# Side-chain chemistry at the interface of an antibody Fv and a HicA toxin

The target was a bacterial HicA family toxin from a type II toxin-antitoxin system: MTRLPRVTGRELVGALQRAGYRLTHIRGSHHYLRRGEGPGLVVVPVHGNRDLPTGTLRAILRQAGIAPELLLPRMLAWRGASTQRCR

The starting binder was an antibody Fv: VH: QVQLVQSGAEVKKPGASVKVSCKASGYTSDDYMMNWVRQAPRQGLEWMGMITDDLDLTRYAQKFKDRVTMTRDTSTSTVYMELSSLRSEDTAVYYCARKDYDDDDDDGSIYWGQGTLVTVSS VL: DIVMTQTPLSLSVTPGQPASISCRSSESLVDFEGFTDLYWYLHKPGQPPQLLIYLASNRASGVPDRFSGSGSGTDFTLKISRVEAEDVGVYYCMQSLEFPYTFGGGTKVEIK

A model of the two together, with the target as the first chain:
Amino acid sequence: MTRLPRVTGRELVGALQRAGYRLTHIRGSHHYLRRGEGPGLVVVPVHGNRDLPTGTLRAILRQAGIAPELLLPRMLAWRGASTQRCR
Amino acid sequence: QVQLVQSGAEVKKPGASVKVSCKASGYTSDDYMMNWVRQAPRQGLEWMGMITDDLDLTRYAQKFKDRVTMTRDTSTSTVYMELSSLRSEDTAVYYCARKDYDDDDDDGSIYWGQGTLVTVSS
Amino acid sequence: DIVMTQTPLSLSVTPGQPASISCRSSESLVDFEGFTDLYWYLHKPGQPPQLLIYLASNRASGVPDRFSGSGSGTDFTLKISRVEAEDVGVYYCMQSLEFPYTFGGGTKVEIK
């Protein structure tokens, strides 16, 4: 049971793209992302600077098959390094 | 409530670049997708690409991928579309079209700019 | 890319009579959440495109109820129950299931 961070939908979309997901379309606030042919389709609601509800975040990570700890460093680094590249 | 005002018409020579602006006024948020759509004379509508507020996320139609750049300036509520290496086939009216993320579901709201004629001629 | 095919290419209608425009997509437009990502626009020269129908069957705000959209999957229809002079222009269907968003080739509607 990994403790989930407080992240916005905008931040999660960014992290998913760094993990190889590509935005395929947007309907309303829902951002659709896919990774190749695998089971990696996810839908992320984006509402400005509002954090995702914990249950929503958990469901998205489960849908994507992403362990929370693998995503956290990329999200934090991206947020703190907007003027620098992470590599 | 949102009004989009685009920059004025431009005449360009082949090989040049054009940068069209699209400024939002009225009540605005940072939660939006800005689409760019063009129509060449006697042709249909053609989607060129989009930019969102998600870290300036962009997607371009393959036809334009190597020549188009979309950027935004949040301090002025303005989005830009730049098309380089212009050809006569790029003569068209260019529209910005804004979709806000007010609701989880699409509510049919979309705002269009007035259009910008770009003429490419020698 | 999803190909959108419209028929007819043009339509000449007596005022007050119905009109029907067909649009077919090369793939189903039903998204993961069950919405049908199909839109109808009217484009008059000198004006921006006007959204008529969103998500296949919903009228956009301010659009008269003589406009209706129907269909699912790959086959869609826009109907105008009584064509009026202000309805003249080119009608486009558009898919937003996946980037690049794509338009049909257009259907020109005229009054005869």
């Amino acid at each position: 049971m990994t403790r989930l961070p407080r992240v916005t939908g905008r931040e999660l979309v960014g992290a998913l793209q760094r993990a190889g997901y590509r935005l395929t379309h947007i309907r309303g606030s829902h951002h659709y992302l896919r990774r190749g042919e695998g089971p990696g389709l996810v839908v992320v609601p984006v509402h400005g600077n509002r954090d995702l509800p914990t249950g929503t975040l958990r469901a998205i990570l489960r849908q994507a098959g992403i362990a929370p700890e693998l995503l956290l460093p990329r999200m934090l680094a991206w947020r703190g390094a907007s003027t620098q590249r992470c590599r | 409530q949102v009004q989009l005002v685009q920059s004025g018409a431009e005449v360009k020579k082949p090989g040049a670049s054009v940068k069209v602006s699209c400024k939002a006024s009225g009540y605005t948020s940072d939660d939006y997708m800005m689409n760019w759509v063009r129509q060449a004379p006697r042709q249909g509508l053609e989607w060129m690409g989009m930019i969102t507020d998600d870290l300036d996320l962009t997607r371009y139609a393959q036809k334009f991928k190597d020549r188009v750049t979309m950027t935004r300036d949040t301090s002025t509520s303005t989005v830009y579309m730049e098309l380089s290496s212009l050809r006569s086939e790029d003569t068209a009216v260019y529209y910005c079209a804004r979709k806000d993320y007010d609701d989880d579901d699409d509510d049919g709201s979309i705002y269009w700019g007035q259009g910008t004629l770009v003429t490419v001629s020698s | 890319d999803i190909v959108m095919t419209q028929t007819p290419l043009s339509l000449s209608v007596t005022p007050g009579q119905p009109a029907s425009i067909s649009c077919r997509s090369s793939e189903s437009l039903v998204d993961f959440e069950g919405f049908t990502d199909l839109y109808w626009y009217l484009h008059k020269p000198g004006q921006p495109p006007q959204l008529l129908i969103y998500l296949a069957s919903n009228r956009a705000s301010g659009v008269p109820d003589r406009f209706s959209g129907s269909g699912s999957g790959t086959d869609f229809t826009l109907k105008i129950s009584r064509v009026e002079a202000e309805d003249v222009g080119v009608y486009y269907c558009m898919q937003s299931l996946e980037f690049p968003y794509t338009f049909g080739g257009g259907t020109k509607v005229e009054i005869k």

The site centred on the target's strands R22–R27 and H30–Y32 and the loop joining them, flanked by helical residues R10, V13 and Q17 and the V46–G48 loop. Binder residues carry the prefix H: (heavy chain) or L: (light chain) and are numbered sequentially along each chain; target residues have no prefix.

All structures and outcomes here were computed, not measured. Each mutant was compared with the parent sequence, meaning the best design at that point.

## The heavy-chain edge and the central strand

The predicted change in binding for H:D30K/H:L57W was a decrease. The leucine had rested against Q17 and L23, whereas tryptophan lay against V13 and H31, and nearby H:R59 lost its packing with R22. H:K30 gave up the aspartate's marginal contact with R10. Either the added bulk or a positive charge near that arginine could have been responsible.

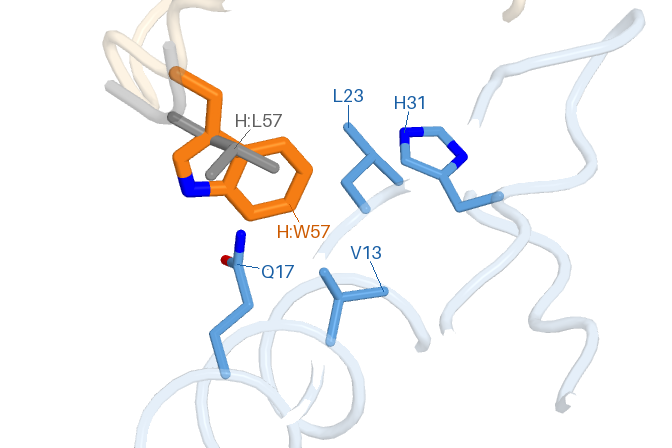
H:L57W beside V13, Q17, L23 and H31, with the old side chain in gray, the new one in orange and target residues in blue. These views use one predicted model apiece and draw its polar contacts as dashes; the text goes by what most predictions agree on, which may be fewer bonds.

The H:L57T/H:D102S mutant was predicted to bind more avidly, and it became the parent sequence. Threonine kept the packing against L23 and added a hydrogen bond to Q17, suggesting that a small hydroxyl side chain suited this partly polar patch. H:S102 brushed H47 and R50, where aspartate had made no lasting contact. Either edit may have contributed.

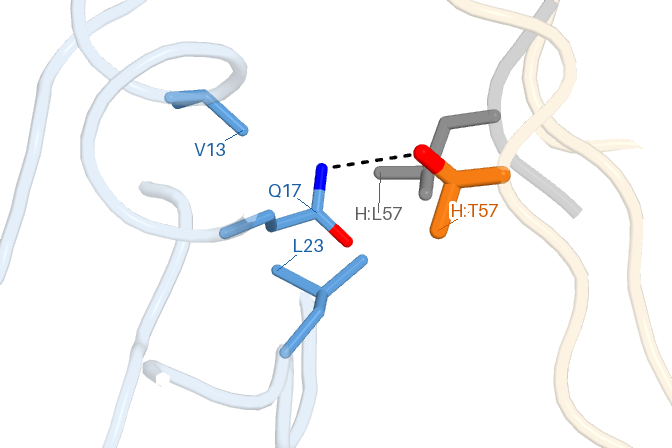
H:L57T with target residues V13, Q17 and L23.

For L:S96D/L:F99H, the prediction came down to much poorer binding. L:F99 had covered L23, T24 and H25 while its backbone bonded to that of T24, and L:S96 had only grazed H25. The mutant could not be placed reliably on the target, so disrupted strand packing was only a possible explanation.

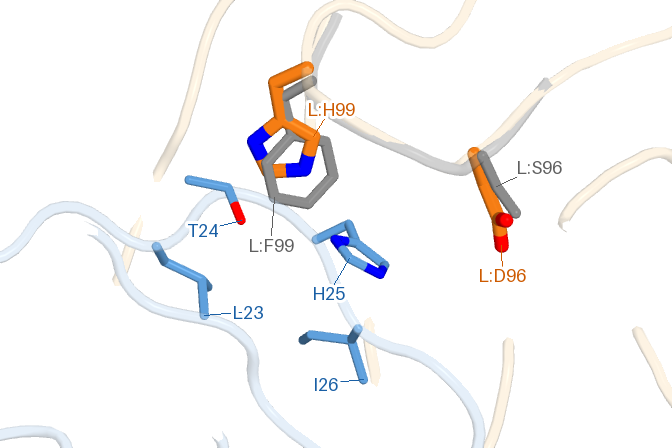
L:S96D/L:F99H laid onto the parent sequence's pose, beside L23, T24, H25 and I26.

## Around I26, R27 and S29

If H:Y101H/L:S96E were made, binding would be expected to suffer. The tyrosine had spanned I26, S29, H31 and V46, but the smaller histidine reached only I26 and H31. L:E96 remained at the fringe of H25. Elsewhere, L:F32 gained packing with V43 and H:R59 lost it with R22. Reduced aromatic coverage was a plausible cause.

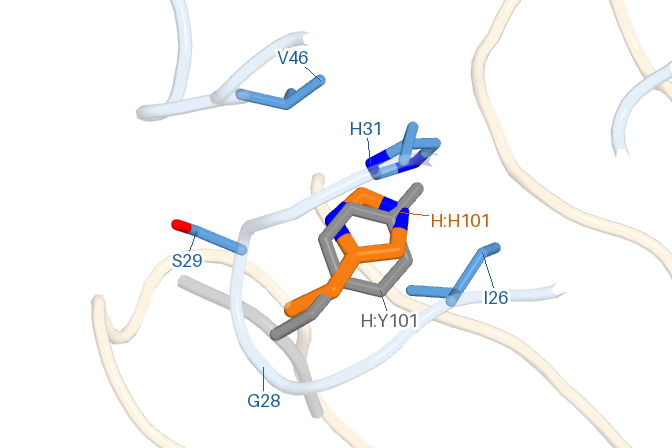
H:Y101H with target residues I26, G28, S29, H31 and V46.

The modelled consequence of H:Y32S/L:F35Y for complex formation was a gain, and both edits were carried forward. Neither residue at H:32 held a target contact, and both rings at L:35 lay against R27. The differences appeared elsewhere: H:Y101 gained a hydrogen bond to H31 and the H:S102 backbone bonded to S29, while H:D105 lost its salt bridge to R27. The benefit may therefore have been indirect, through a resettling of CDR-H3.

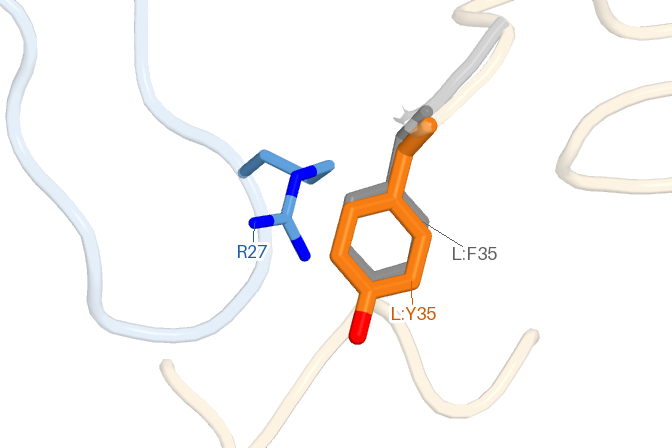
L:F35Y next to target residue R27.

H:M33Q/H:S102D was computed to be a weaker binder than the parent sequence. Polar glutamine scarcely reached the hydrophobic I26, against which methionine had packed. Restoring aspartate at H:102 exchanged the backbone bonds with S29 for glancing contact with V46 and H47, and H:Y101 lost its bond to H31. Both edits thus offered a reason for the decline.

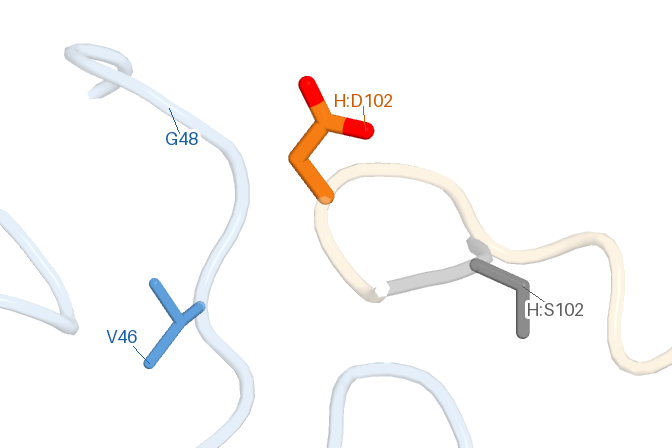
H:S102D near V46 and G48, with the old binder laid onto the new pose.

## The light-chain face and the R10 flank

For L:L97Y/L:F99H, the predicted change in binding was a large decrease. L:Y97 preserved the backbone bond to H25, and L:H99 kept the phenylalanine's strand contacts while adding a bond to the T24 backbone. However, L:Y101 lost its bond to the I26 backbone. These contacts did not readily explain so large a drop, although burying a more polar ring may have been costly.

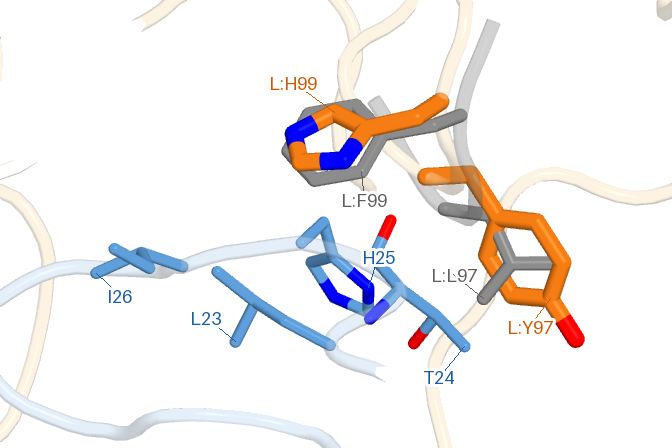
L:L97Y/L:F99H along target residues L23, T24, H25 and I26.

The L:L55F/L:S96D mutant was expected to bind far less avidly than the parent sequence. Both positions had been peripheral, and both now engaged R27, phenylalanine by packing and aspartate by a salt bridge. Meanwhile, L:D31 lost its hydrogen bond and packing with Y32. Since R27 already paired with L:D31 and L:E33, further partners may have crowded an established network.

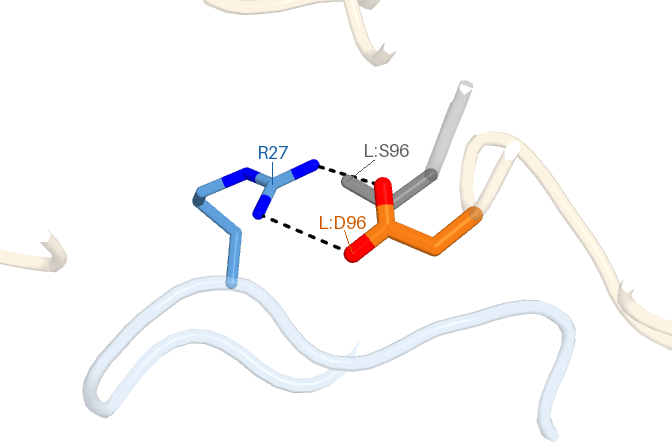
L:S96D next to target residue R27.

The computed verdict on H:D31F/L:F99R was much poorer binding. H:D31 had formed a salt bridge with R10 and a bond to the G48 backbone, while L:F99 had supplied the ring along L23–H25. No dependable arrangement emerged for the mutant, leaving the effects of the lost acid and the lost ring unresolved.

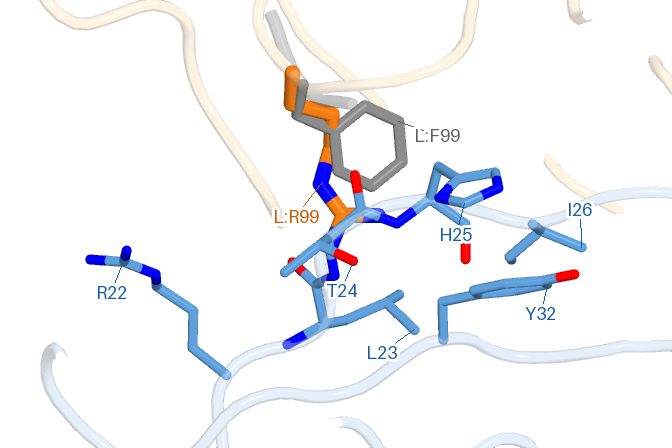
L:F99R laid onto the parent sequence's pose, near R22–I26 and Y32.

Were L:E33F/L:S96N made, binding would be severely compromised, according to the prediction. Phenylalanine packed against H30, Y32 and V43 but could not reproduce the glutamate's salt bridge to R27 or its hydrogen bonds to H30 and Y32. L:N96 still only skimmed H25. H:D105 engaged R27 and G28, but H:D31 and H:D54 lost their bridges to R10. Packing apparently could not substitute for the polar network.

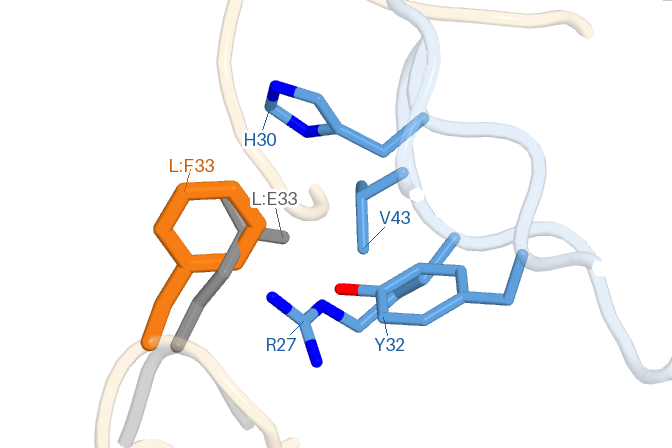
L:E33F among target residues R27, H30, Y32 and V43.

H:D31Y/L:F99S brought a large predicted loss in complex formation. Tyrosine removed a charge facing R10, and serine was presumably too small to cover L23–H25. The complex could not be modelled with confidence, so this remained conjecture. Histidine, arginine and serine at L:99 had all accompanied large losses, though always alongside another edit.

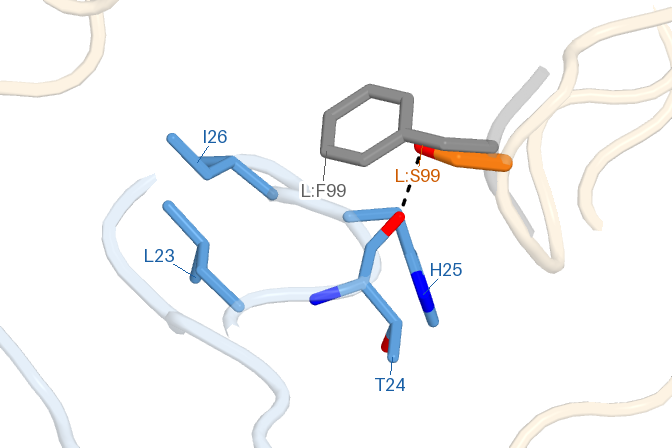
L:F99S with target residues L23, T24, H25 and I26.

## The heavy-chain loops

H:Y101I/L:S96A was modelled as a weaker binder than the parent sequence. Isoleucine retained only the I26 contact, giving up S29, H31 and V46, while L:A96 stayed marginal to H25. H:D103 and H:D104 took over bonding to S29 from H:S102, and H:D54 lost its bridge to R10. Hydrophobicity alone seemed insufficient to replace the tyrosine.

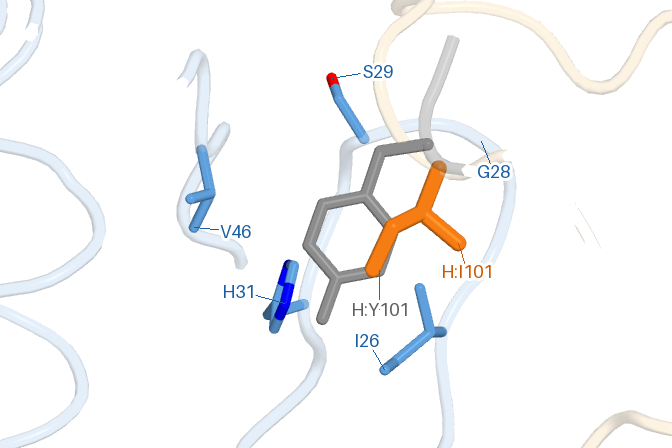
H:Y101I beside target residues I26, G28, S29, H31 and V46.

The computed change in binding for H:L55Y/H:D103N was a decrease. Leucine had touched R10, V13 and W78, whereas tyrosine kept only R10. Neutral H:N103 lost the aspartate's salt bridge to R50 and hydrogen bond to H47. H:D105 regained R27, but H:Y101 and H:S102 lost part of their hold on S29 and H31. Either edit could have accounted for the result.

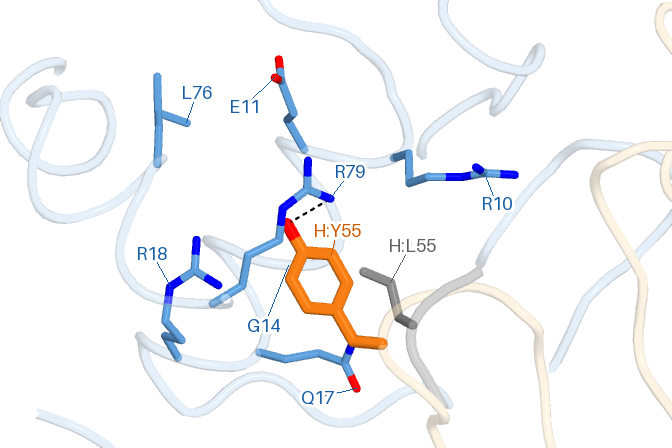
H:L55Y with target residues including R10, G14, Q17 and L76.

The H:Y101D/L:D37L mutant was predicted to bind far less avidly. Aspartate at H:101 kept none of the tyrosine's contacts, while L:L37, like the residue it replaced, only grazed H25 and R27. The bridges from H:D31 and H:D54 to R10 also disappeared. A short, charged side chain was probably ill suited to the surface around I26 and V46.

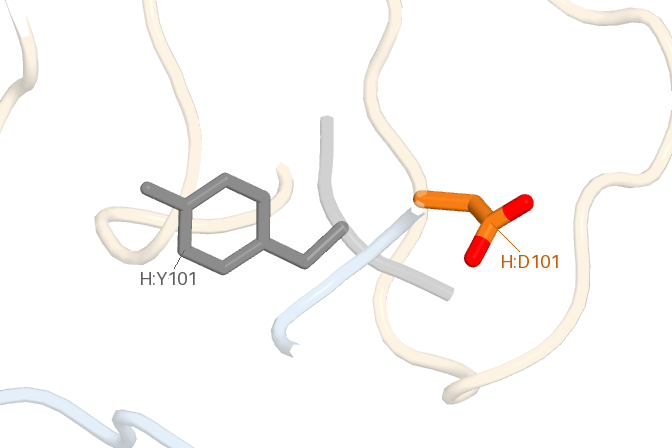
H:Y101D with the old binder laid onto the new pose and no target residue near enough to be drawn.

For H:D31G/H:M34I, the prediction came down to improved binding, and both edits entered the parent sequence. Glycine surrendered the salt bridge to R10 and the bond to G48, but neighbouring H:D30 now bonded to R10 through its backbone and packed against G48. H:D105 also recovered its bridge to R27. Position H:34 stayed out of contact. Glycine's flexibility or repacking around the isoleucine may have let CDR-H1 adjust.

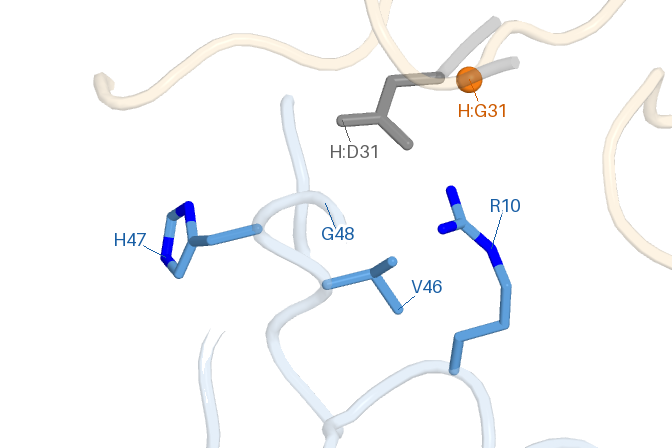
H:D31G near target residues R10, V46, H47 and G48.

If H:T57P/H:Y101W were made, binding would be expected to fall sharply. Proline lost the threonine's contacts with Q17 and L23, and H:L55 no longer packed against V13. Tryptophan covered I26, G28, S29 and H31 and bonded to the V46 backbone, but lacked the hydrogen bond to H31. Proline may have distorted CDR-H2, although a cost from the larger ring could not be excluded.

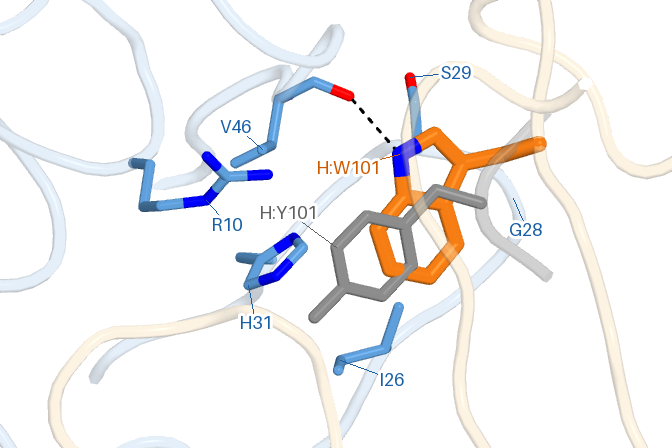
H:Y101W among target residues R10, I26, G28, S29, H31 and V46.

## The interface as a whole

The best design carried H:D31G/H:Y32S/H:M34I/H:L57T/H:D102S/L:F35Y. It had a confidently modelled interface and was predicted to bind far better than the starting Fv.

Its sequence was: VH: QVQLVQSGAEVKKPGASVKVSCKASGYTSDGSMINWVRQAPRQGLEWMGMITDDLDTTRYAQKFKDRVTMTRDTSTSTVYMELSSLRSEDTAVYYCARKDYSDDDDDGSIYWGQGTLVTVSS VL: DIVMTQTPLSLSVTPGQPASISCRSSESLVDFEGYTDLYWYLHKPGQPPQLLIYLASNRASGVPDRFSGSGSGTDFTLKISRVEAEDVGVYYCMQSLEFPYTFGGGTKVEIK

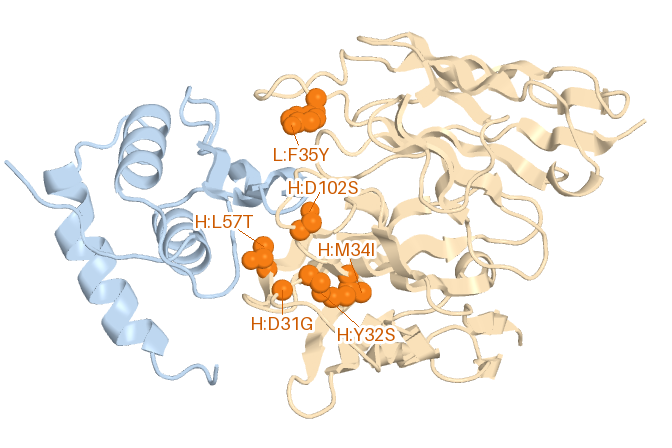
The whole final complex, with the target in pale blue, the binder in pale orange and side chains differing from the start as orange spheres.

The predictions favored a binder with aromatic side chains over the target's strands: phenylalanine at L:99 along L23–H25, and tyrosine at H:101 across I26, S29, H31 and V46. Acids met the exposed arginines, with L:D31, L:E33 and H:D105 at R27 and H:D54 at R10. Around these, the favored design had hydrophobic packing from H:M33 and H:L55, a tyrosine at L:35 against R27, and small residues at H:31, H:57 and H:102, the last two hydrogen bonding to Q17 and S29.

The predictions disfavored replacing L:F99 or H:Y101, trading the polar bonds of L:E33 for packing, crowding R27 with further partners, and placing tryptophan or proline at H:57. Because every mutant combined edits, these preferences for individual positions remained inferences.